# Antibody mutations against a Xylariales MIT domain-containing protein

The target is an MIT domain-containing protein from Xylariales.

Target sequence: MLATALAKANTAVQLDNTHSYTFARKYYQESCVLLSQLVNRASNEADREKLRAIRQTYLHRIEQLGDLLEAES

Starting antibody Fv, with heavy (HC) and light (LC) chains each numbered sequentially: VH: QVQLQQSGPRLVRPSQTLSLTCAISGDSVSSSGDIWSWIRQSPSRGLEWLGRTYYNSRWRNEYAVSVKSRITVNPDTSRNQFTLQLNSVTPEDTALYYCARTGNDYGNYAFDYWGQGTLVTVSS VL: QSALTQPASVSGSPGQSITISCTGTSSDVGGSLPVTWYQQHPDKAPKVLLYYYSLRPSGVSSRFSGSKSGNTASLTISGLQAEDQADYHCSSSASRRRYVFGGGTKLTVL

Modelled complex:
Amino acid sequence: MLATALAKANTAVQLDNTHSYTFARKYYQESCVLLSQLVNRASNEADREKLRAIRQTYLHRIEQLGDLLEAES
Amino acid sequence: QVQLQQSGPRLVRPSQTLSLTCAISGDSVSSSGDIWSWIRQSPSRGLEWLGRTYYNSRWRNEYAVSVKSRITVNPDTSRNQFTLQLNSVTPEDTALYYCARTGNDYGNYAFDYWGQGTLVTVSS
Amino acid sequence: QSALTQPASVSGSPGQSITISCTGTSSDVGGSLPVTWYQQHPDKAPKVLLYYYSLRPSGVSSRFSGSKSGNTASLTISGLQAEDQADYHCSSSASRRRYVFGGGTKLTVL
């Protein structure tokens, strides 16, 4: 599950770098769903905090992309 | 456990400023990753997000387009609370007002703790 | 009108399953933006039931489940109980300045 979440995030970064913001946001969101499932399954707080930190990075970019897409419209 | 306690007047005259306070216990208004919002509910408009304040490297605010010209949401770290000011109110601002938190547990999209609600009537 | 469309009301009998829809557009629900479901009993604040379409907070019954297909998110309540009689809201966020709620659905348990 983690490998799949990171692969989706890598796809999102590639789309982000080529200004395909709608698709970049979609793949970041899909990664965040998987990361949230991993947070729920984690056995200790240290692992949960690490997973949340990774997810927060993508959530921050998702919000920025939302603002960019709003400005372009 | 996080708790949000609201206070403020329940009757406001048209053209005046609506002011509400949300006191926080079990968390800090400046806590990284936590976002503090005001939401209102009315029969005609349902639930409506108004704006938020949070600390991320600096204090930041975002406001709904529908109210951005009239709204201010401010943190108060010394009292561990945040406030709503809505200027130039009309009867259309009559609603049940909530403060709410977005925490990191459910991403930045779920309001996991809510105040008790304050019914504000705007009337002559 | 709300940007997220819900039926105004649904009803069911104890023990049955019901589904409440939340229909958006290709730019929000169809674009995989997160959807959160809330339960609201009379005179109380909303409570999170599901986030990211289908994830349950600790303490929420497994009778509540969620799904997404195309532009529609769905909340399903199985084994309907009298205590499930409440208003149900969906929500989504498109940007830092745009957090939207559905119009709400009143569930009646007959």

Every structure and binding outcome here comes from computation rather than measurement.

## LC S95T

LC Ser95, in CDR-L3, rests against target Gly66 and hydrogen-bonds to target Glu70. Does threonine here help, hurt or make no difference?

Prediction: It hurts badly, and the model cannot place the antibody with confidence. Threonine keeps the hydroxyl, so its extra methyl group may crowd the target helix. The starting sequence remains the working design.

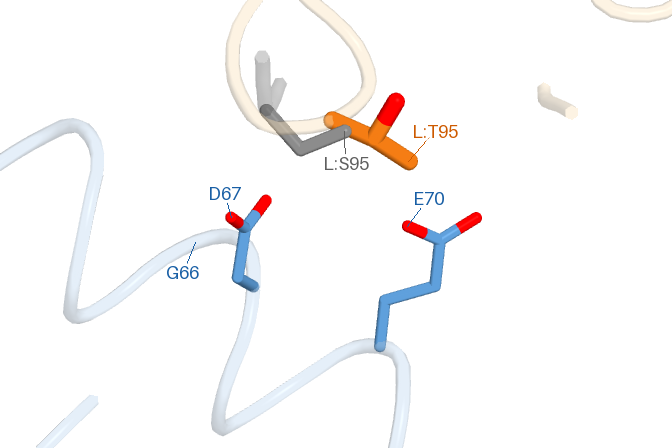
LC S95T with target Gly66, Asp67 and Glu70, showing the old side chain in gray, the new in orange and target residues in blue. Each close-up shows one of several predicted models, with close polar atoms joined by dashes; the text follows the consensus of the predictions, so the two can differ.

## HC N56H/N104E

HC Asn56, in CDR-H2, grazes target His60. HC Asn104, in CDR-H3, lies against target Arg52 and makes a backbone hydrogen bond with target Arg55. Do histidine and glutamate here improve binding, or are they a liability?

Prediction: They improve modelled binding, and both enter the working design. HC His56 contacts target Gln56 and His60, hydrogen-bonding to the latter. HC Glu104 forms a salt bridge with target Arg55, hydrogen-bonds to target Gln56, and sits against target Gln56 and Leu59.

Elsewhere, HC Ser32 gains a hydrogen bond to target Gln56, HC Asp105 a salt bridge with target Arg55, and LC Leu55 a contact with target Val33. LC Ala94 loses its backbone hydrogen bond with target Arg25. Glutamate plausibly suits this arginine-bearing surface, but neither mutation can be credited alone.

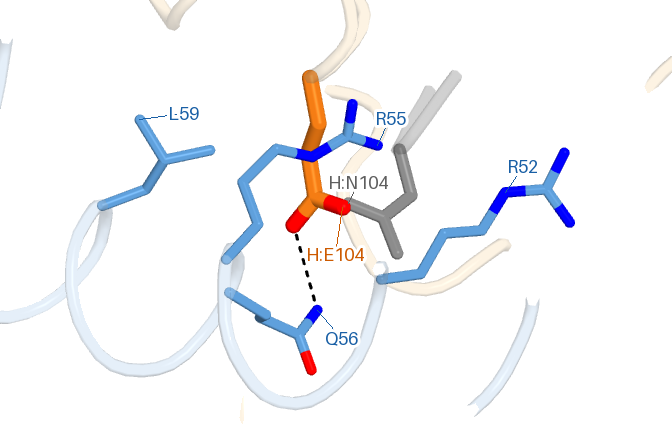
HC N104E with target Arg52, Arg55, Gln56 and Leu59.

## HC G107K

HC Gly107, in CDR-H3, lightly touches target Leu59. I need a binder at least as good as the working design. Does the lysine variant clear that bar?

Prediction: No, it falls far short, with no reliable bound arrangement. There may be no room for a long, charged side chain, or the loop may need glycine's backbone freedom.

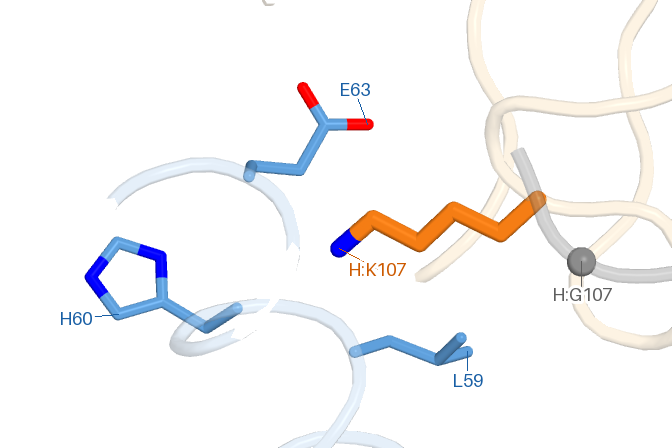
HC G107K, laid onto the earlier design's pose, with target Leu59, His60 and Glu63.

## HC H56T/D105Q

HC His56 contacts target Gln56 and hydrogen-bonds to target His60. HC Asp105, in CDR-H3, has a salt bridge with target Arg55 and a backbone hydrogen bond with target Ser36. A colleague thinks threonine and glutamine here weaken binding. Is that so?

Prediction: Yes, computed binding is much poorer, and no convincing complex emerges. Threonine may be too short to reach target His60, while glutamine changes both length and charge. Their effects cannot be separated.

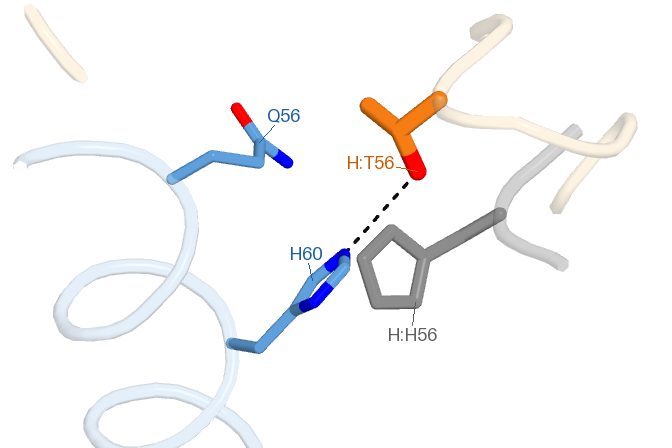
HC H56T with target Gln56 and His60.

## HC D105N

HC Asp105, which engages target Ser36 and Arg55, becomes a neutral asparagine of similar size. Can this be regarded as beneficial for engaging the target?

Prediction: Yes, it is expected to be beneficial, and it joins the working design. HC Asn105 keeps the backbone bond with target Ser36 and replaces the salt bridge to target Arg55 with a hydrogen bond.

HC Ser32 gains a backbone hydrogen bond with target Arg52. HC Glu104 settles against target Arg55 and leaves target Leu59, while HC His56 loses its packing against target Gln56. With HC Glu104 already supplying a negative charge, a neutral neighbor may ease repulsion within the loop.

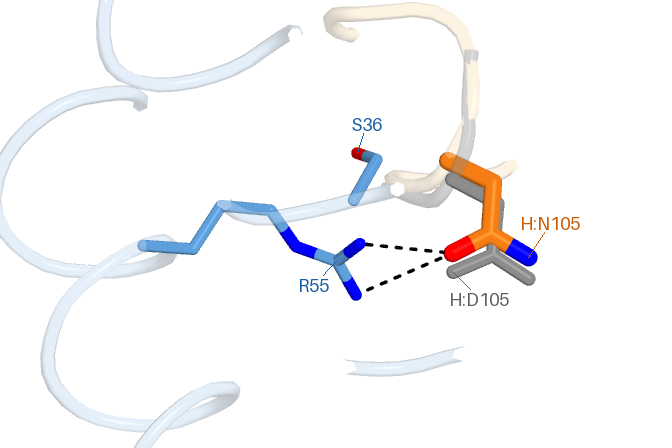
HC D105N with target Ser36 and Arg55.

## HC R52K/LC P34R

HC Arg52, in CDR-H2, forms a salt bridge with target Glu63. LC Pro34, in CDR-L1, sits against target Gln29. Would ordering lysine and arginine at these positions give me a better binder?

Prediction: No, a much worse one in the model, with no dependable placement. Lysine may not reproduce arginine's pairing geometry, and removing proline may loosen CDR-L1. Either could be responsible.

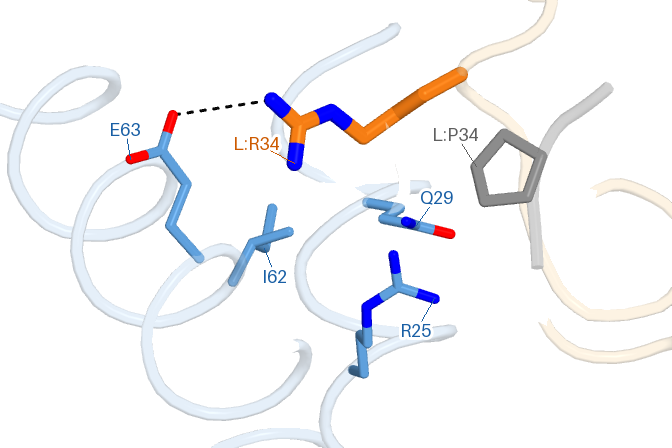
LC P34R with target Arg25, Gln29, Ile62 and Glu63.

## LC G31R

LC Gly31, in CDR-L1, skims target Thr22 and Arg25. How would you rate arginine here: helpful, harmful or neutral?

Prediction: About neutral, so the working design keeps glycine. The arginine finds no consistent target partner, suggesting that it points into solvent at the interface edge.

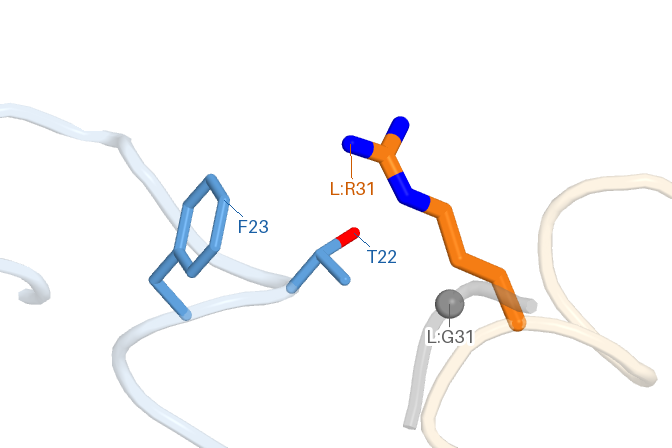
LC G31R with target Thr22 and Phe23.

## HC R52H/E104L

HC Arg52 pairs with target Glu63. HC Glu104 forms salt bridges with target Arg52 and Arg55 and hydrogen-bonds to target Gln56. Are histidine and leucine in their places an improvement or a liability?

Prediction: They are a serious liability, leaving the binding mode unresolved. Histidine is shorter than arginine and mostly uncharged, and leucine is nonpolar, so charge pairing probably suffers at both sites. Each mutation's share is unknown.

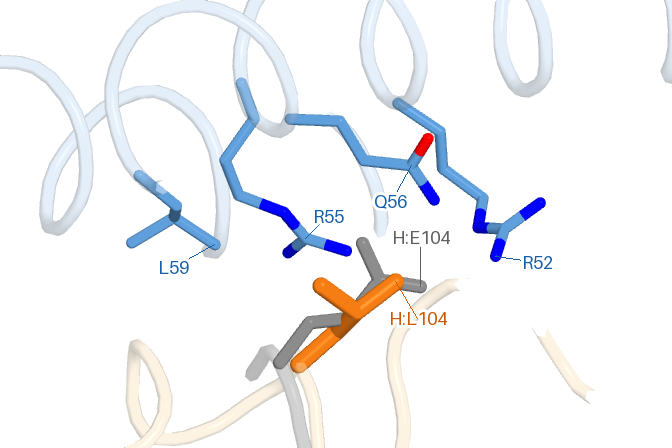
HC E104L, laid onto the earlier design's pose, with target Arg52, Arg55, Gln56 and Leu59.

## HC G107F/LC S95K

HC Gly107 grazes target Leu59. LC Ser95 fits against target Gly66, Asp67 and Glu70, hydrogen-bonding to the last. Does the variant with phenylalanine and lysine at least match the working design?

Prediction: No, it ranks far below and has no trustworthy fit to the target. Both mutations enlarge small residues, so crowding is plausible, even though lysine's charge complements the nearby acids.

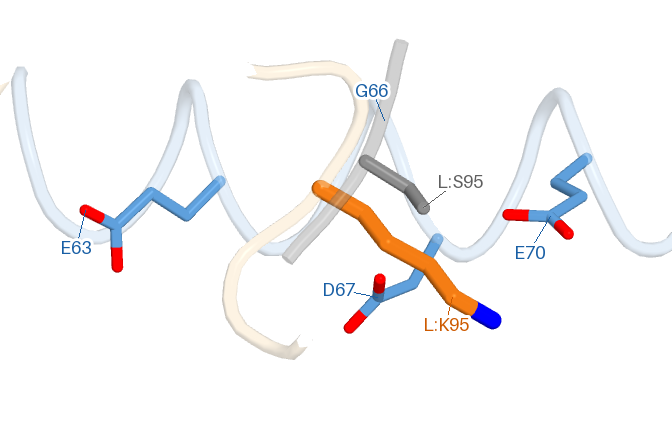
LC S95K with target Glu63, Gly66, Asp67 and Glu70.

## HC R52Y

Tyrosine replaces HC Arg52, the salt-bridge partner of target Glu63. My colleague expects poorer binding from this variant. Do you agree?

Prediction: Yes, predicted binding is far poorer, and the antibody's position becomes uncertain. Tyrosine can donate a hydrogen bond but has no positive charge, which likely matters opposite this glutamate.

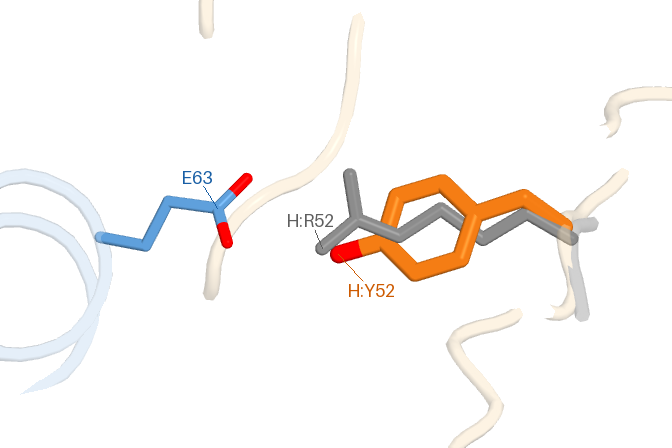
HC R52Y, laid onto the earlier design's pose, with target Glu63.

## LC R98K

LC Arg98, in CDR-L3, lies against target Glu70 and forms a salt bridge with it. Can lysine here be considered beneficial?

Prediction: No, it is strongly detrimental in the model, which finds no well-defined complex. Since the charge is preserved, arginine's reach and flat guanidinium group appear to matter.

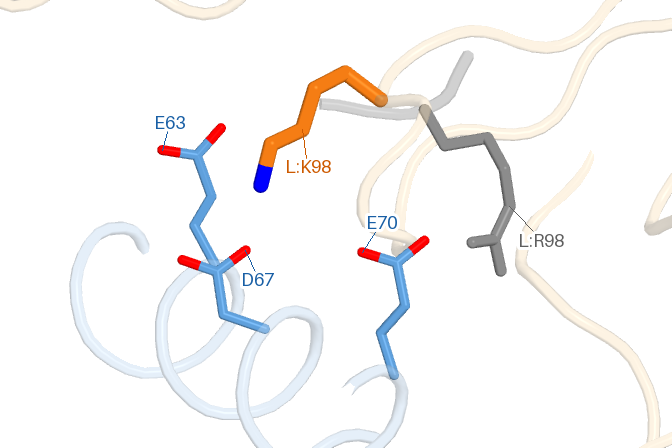
LC R98K, laid onto the earlier design's pose, with target Glu63, Asp67 and Glu70.

## HC G33N

HC Gly33, in CDR-H1, makes only slight contact with target Gln56. Would ordering the asparagine variant give me a better binder than I have now?

Prediction: No, it is expected to be far worse. HC Asn33 merely brushes target Arg52 and Arg55. HC Ser32 loses its hydrogen bonds with target Arg52 and Gln56, and HC Glu104 loses its own with target Gln56. The added side chain seems to disturb its neighbors' network while contributing little itself.

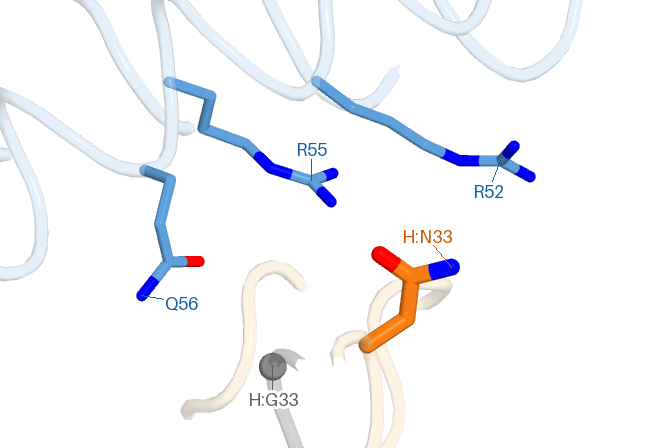
HC G33N with target Arg52, Arg55 and Gln56.

## LC G31Q

Glutamine replaces LC Gly31, which just reaches target Thr22 and Arg25. Does it help, hurt or leave binding unchanged?

Prediction: Modelled binding is about the same, and glycine stays. LC Gln31 leans on target Thr22 and hydrogen-bonds to it. An exposed bond like this may only repay the cost of displacing water and restraining a flexible side chain.

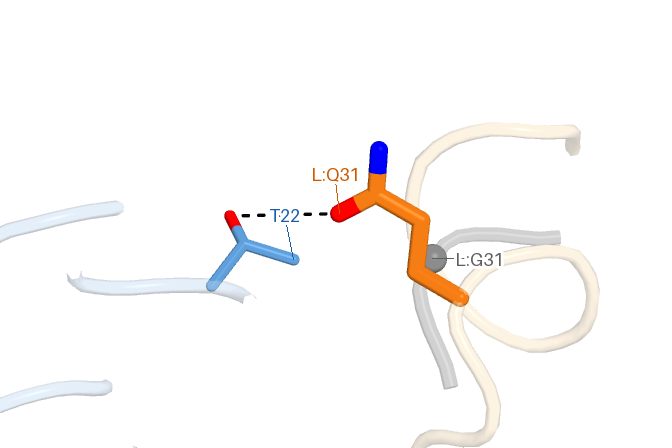
LC G31Q with target Thr22.

## LC A94S

LC Ala94, in CDR-L3, has marginal contact with target Arg25 and Gly66. Does serine improve binding, or is it a liability?

Prediction: It is a major liability, and the model settles on no clear binding mode. Alanine's faint contacts do not explain this. Perhaps the hydroxyl lacks a partner or alters the loop's shape.

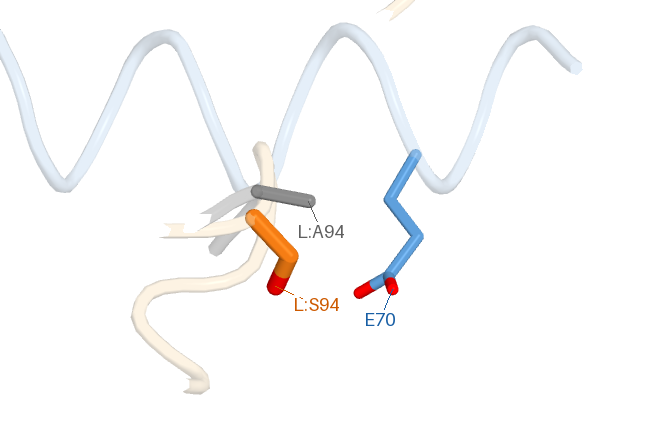
LC A94S, laid onto the earlier design's pose, with target Glu70.

## HC R52T

HC Arg52, paired with target Glu63, becomes threonine. I need to equal or surpass the working design. Does this variant qualify?

Prediction: No, it misses by a wide margin and cannot be positioned reliably. Small threonine fares poorly just as bulky tyrosine does, pointing to the missing arginine salt bridge as the likely shared cause.

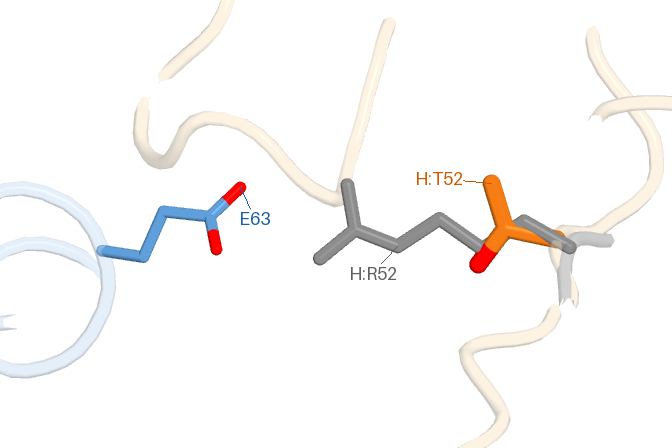
HC R52T, laid onto the earlier design's pose, with target Glu63.

## HC G107R/LC R98Y

HC Gly107 brushes target Leu59, while LC Arg98 pairs with target Glu70. Is it true, as my colleague thinks, that arginine and tyrosine at these positions weaken binding?

Prediction: Yes, computed binding drops sharply, without a credible bound structure. Arginine may crowd CDR-H3, and tyrosine cannot keep the salt bridge to target Glu70. Both positions also respond poorly to a single mutation, so both may contribute.

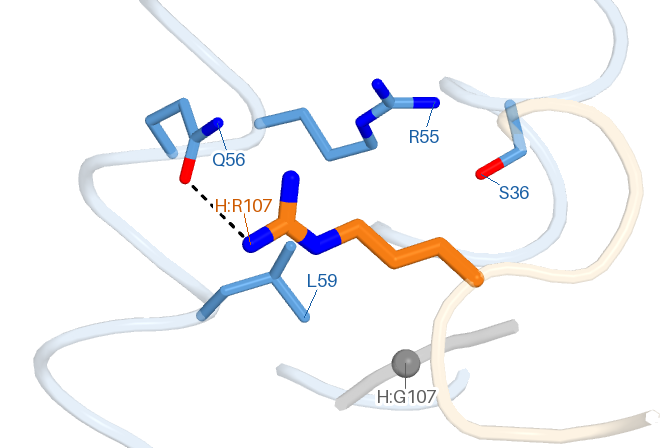
HC G107R with target Ser36, Arg55, Gln56 and Leu59.

## LC G31M/S95Y

LC Gly31 skims target Thr22 and Arg25. LC Ser95 nestles against target Gly66 and Asp67 and hydrogen-bonds to target Glu70. Can methionine and tyrosine here be regarded as beneficial?

Prediction: No, the pair is highly detrimental, and the modelled complex is unreliable. Tyrosine's bulk is the likelier cause, since LC position 31 tolerates other long side chains while LC position 95 does not accept even threonine. Neither mutation is tested alone, however.

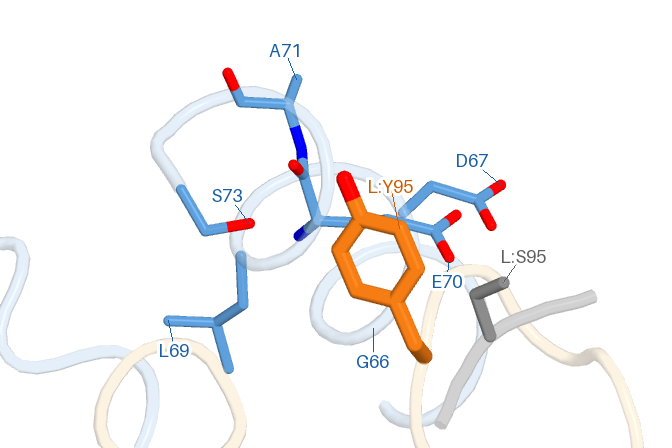
LC S95Y, laid onto the earlier design's pose, with target Gly66, Asp67, Leu69, Glu70, Ala71 and Ser73.

## LC A94P

Proline replaces LC Ala94, which lightly touches target Arg25 and Gly66. Would ordering this variant give me a better binder?

Prediction: Yes, a better predicted binder, which becomes the working design. LC Pro94 only grazes target Arg25, Gly66 and Glu70, so direct contacts hardly explain the gain. Its ring may hold CDR-L3 in a shape that presents the neighboring residues well, a restraint serine cannot offer.

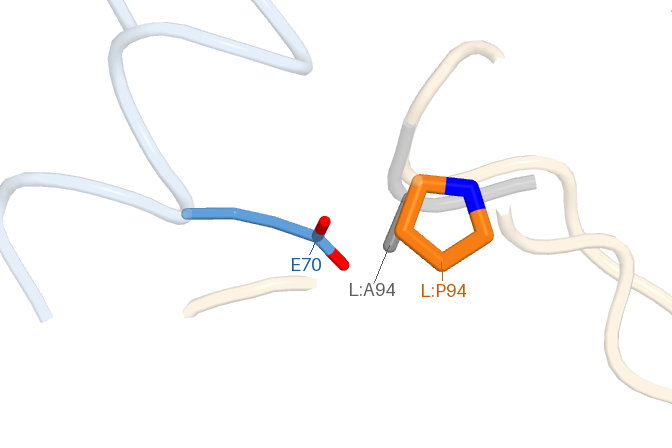
LC A94P with target Glu70.

## The design with HC N56H/N104E/D105N and LC A94P

This design ranks best overall. Its predicted binding is far better than that of the starting antibody, and its interface is modelled with confidence.

Final sequence: VH: QVQLQQSGPRLVRPSQTLSLTCAISGDSVSSSGDIWSWIRQSPSRGLEWLGRTYYHSRWRNEYAVSVKSRITVNPDTSRNQFTLQLNSVTPEDTALYYCARTGENYGNYAFDYWGQGTLVTVSS VL: QSALTQPASVSGSPGQSITISCTGTSSDVGGSLPVTWYQQHPDKAPKVLLYYYSLRPSGVSSRFSGSKSGNTASLTISGLQAEDQADYHCSSSPSRRRYVFGGGTKLTVL

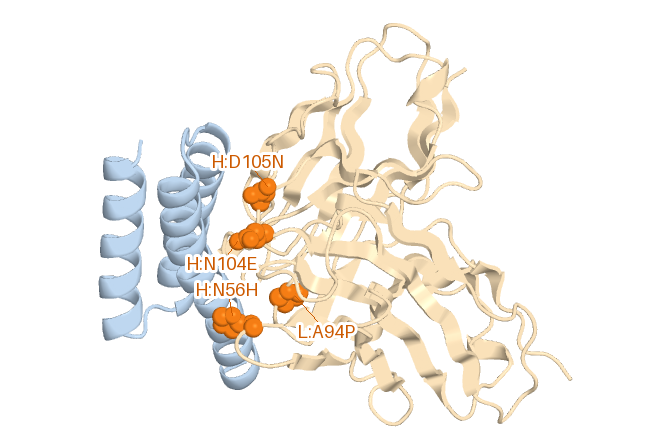
The whole final complex, with the target pale blue, the binder pale orange and side chains that differ from the start as orange spheres.

## What this target wants from a binder

The predictions favor complementary charges on two patches of the target's helical surface. On the acidic patch they favor arginines: HC Arg52 for target Glu63, LC Arg96 for target Asp67, and LC Arg98 for target Glu70. The case for LC Arg96 rests on contacts alone. Nearby, they prefer a small hydrogen-bonding serine at LC position 95 and proline at LC position 94.

Around target Arg52, Arg55 and Gln56, they favor acidic HC Glu104 supported by neutral, polar HC Asn105 and Ser32, with HC His56 meeting target His60. Further packing comes from LC Leu33 against target Arg25, LC Pro34 against target Gln29, and LC Tyr52 and Leu55 against target Val33.

The predictions disfavor replacing HC Arg52, exchanging LC Arg98 even for lysine, enlarging HC Gly33, HC Gly107 or LC Ser95, and putting serine at LC position 94. LC position 31 accepts arginine or glutamine, but with no expected gain.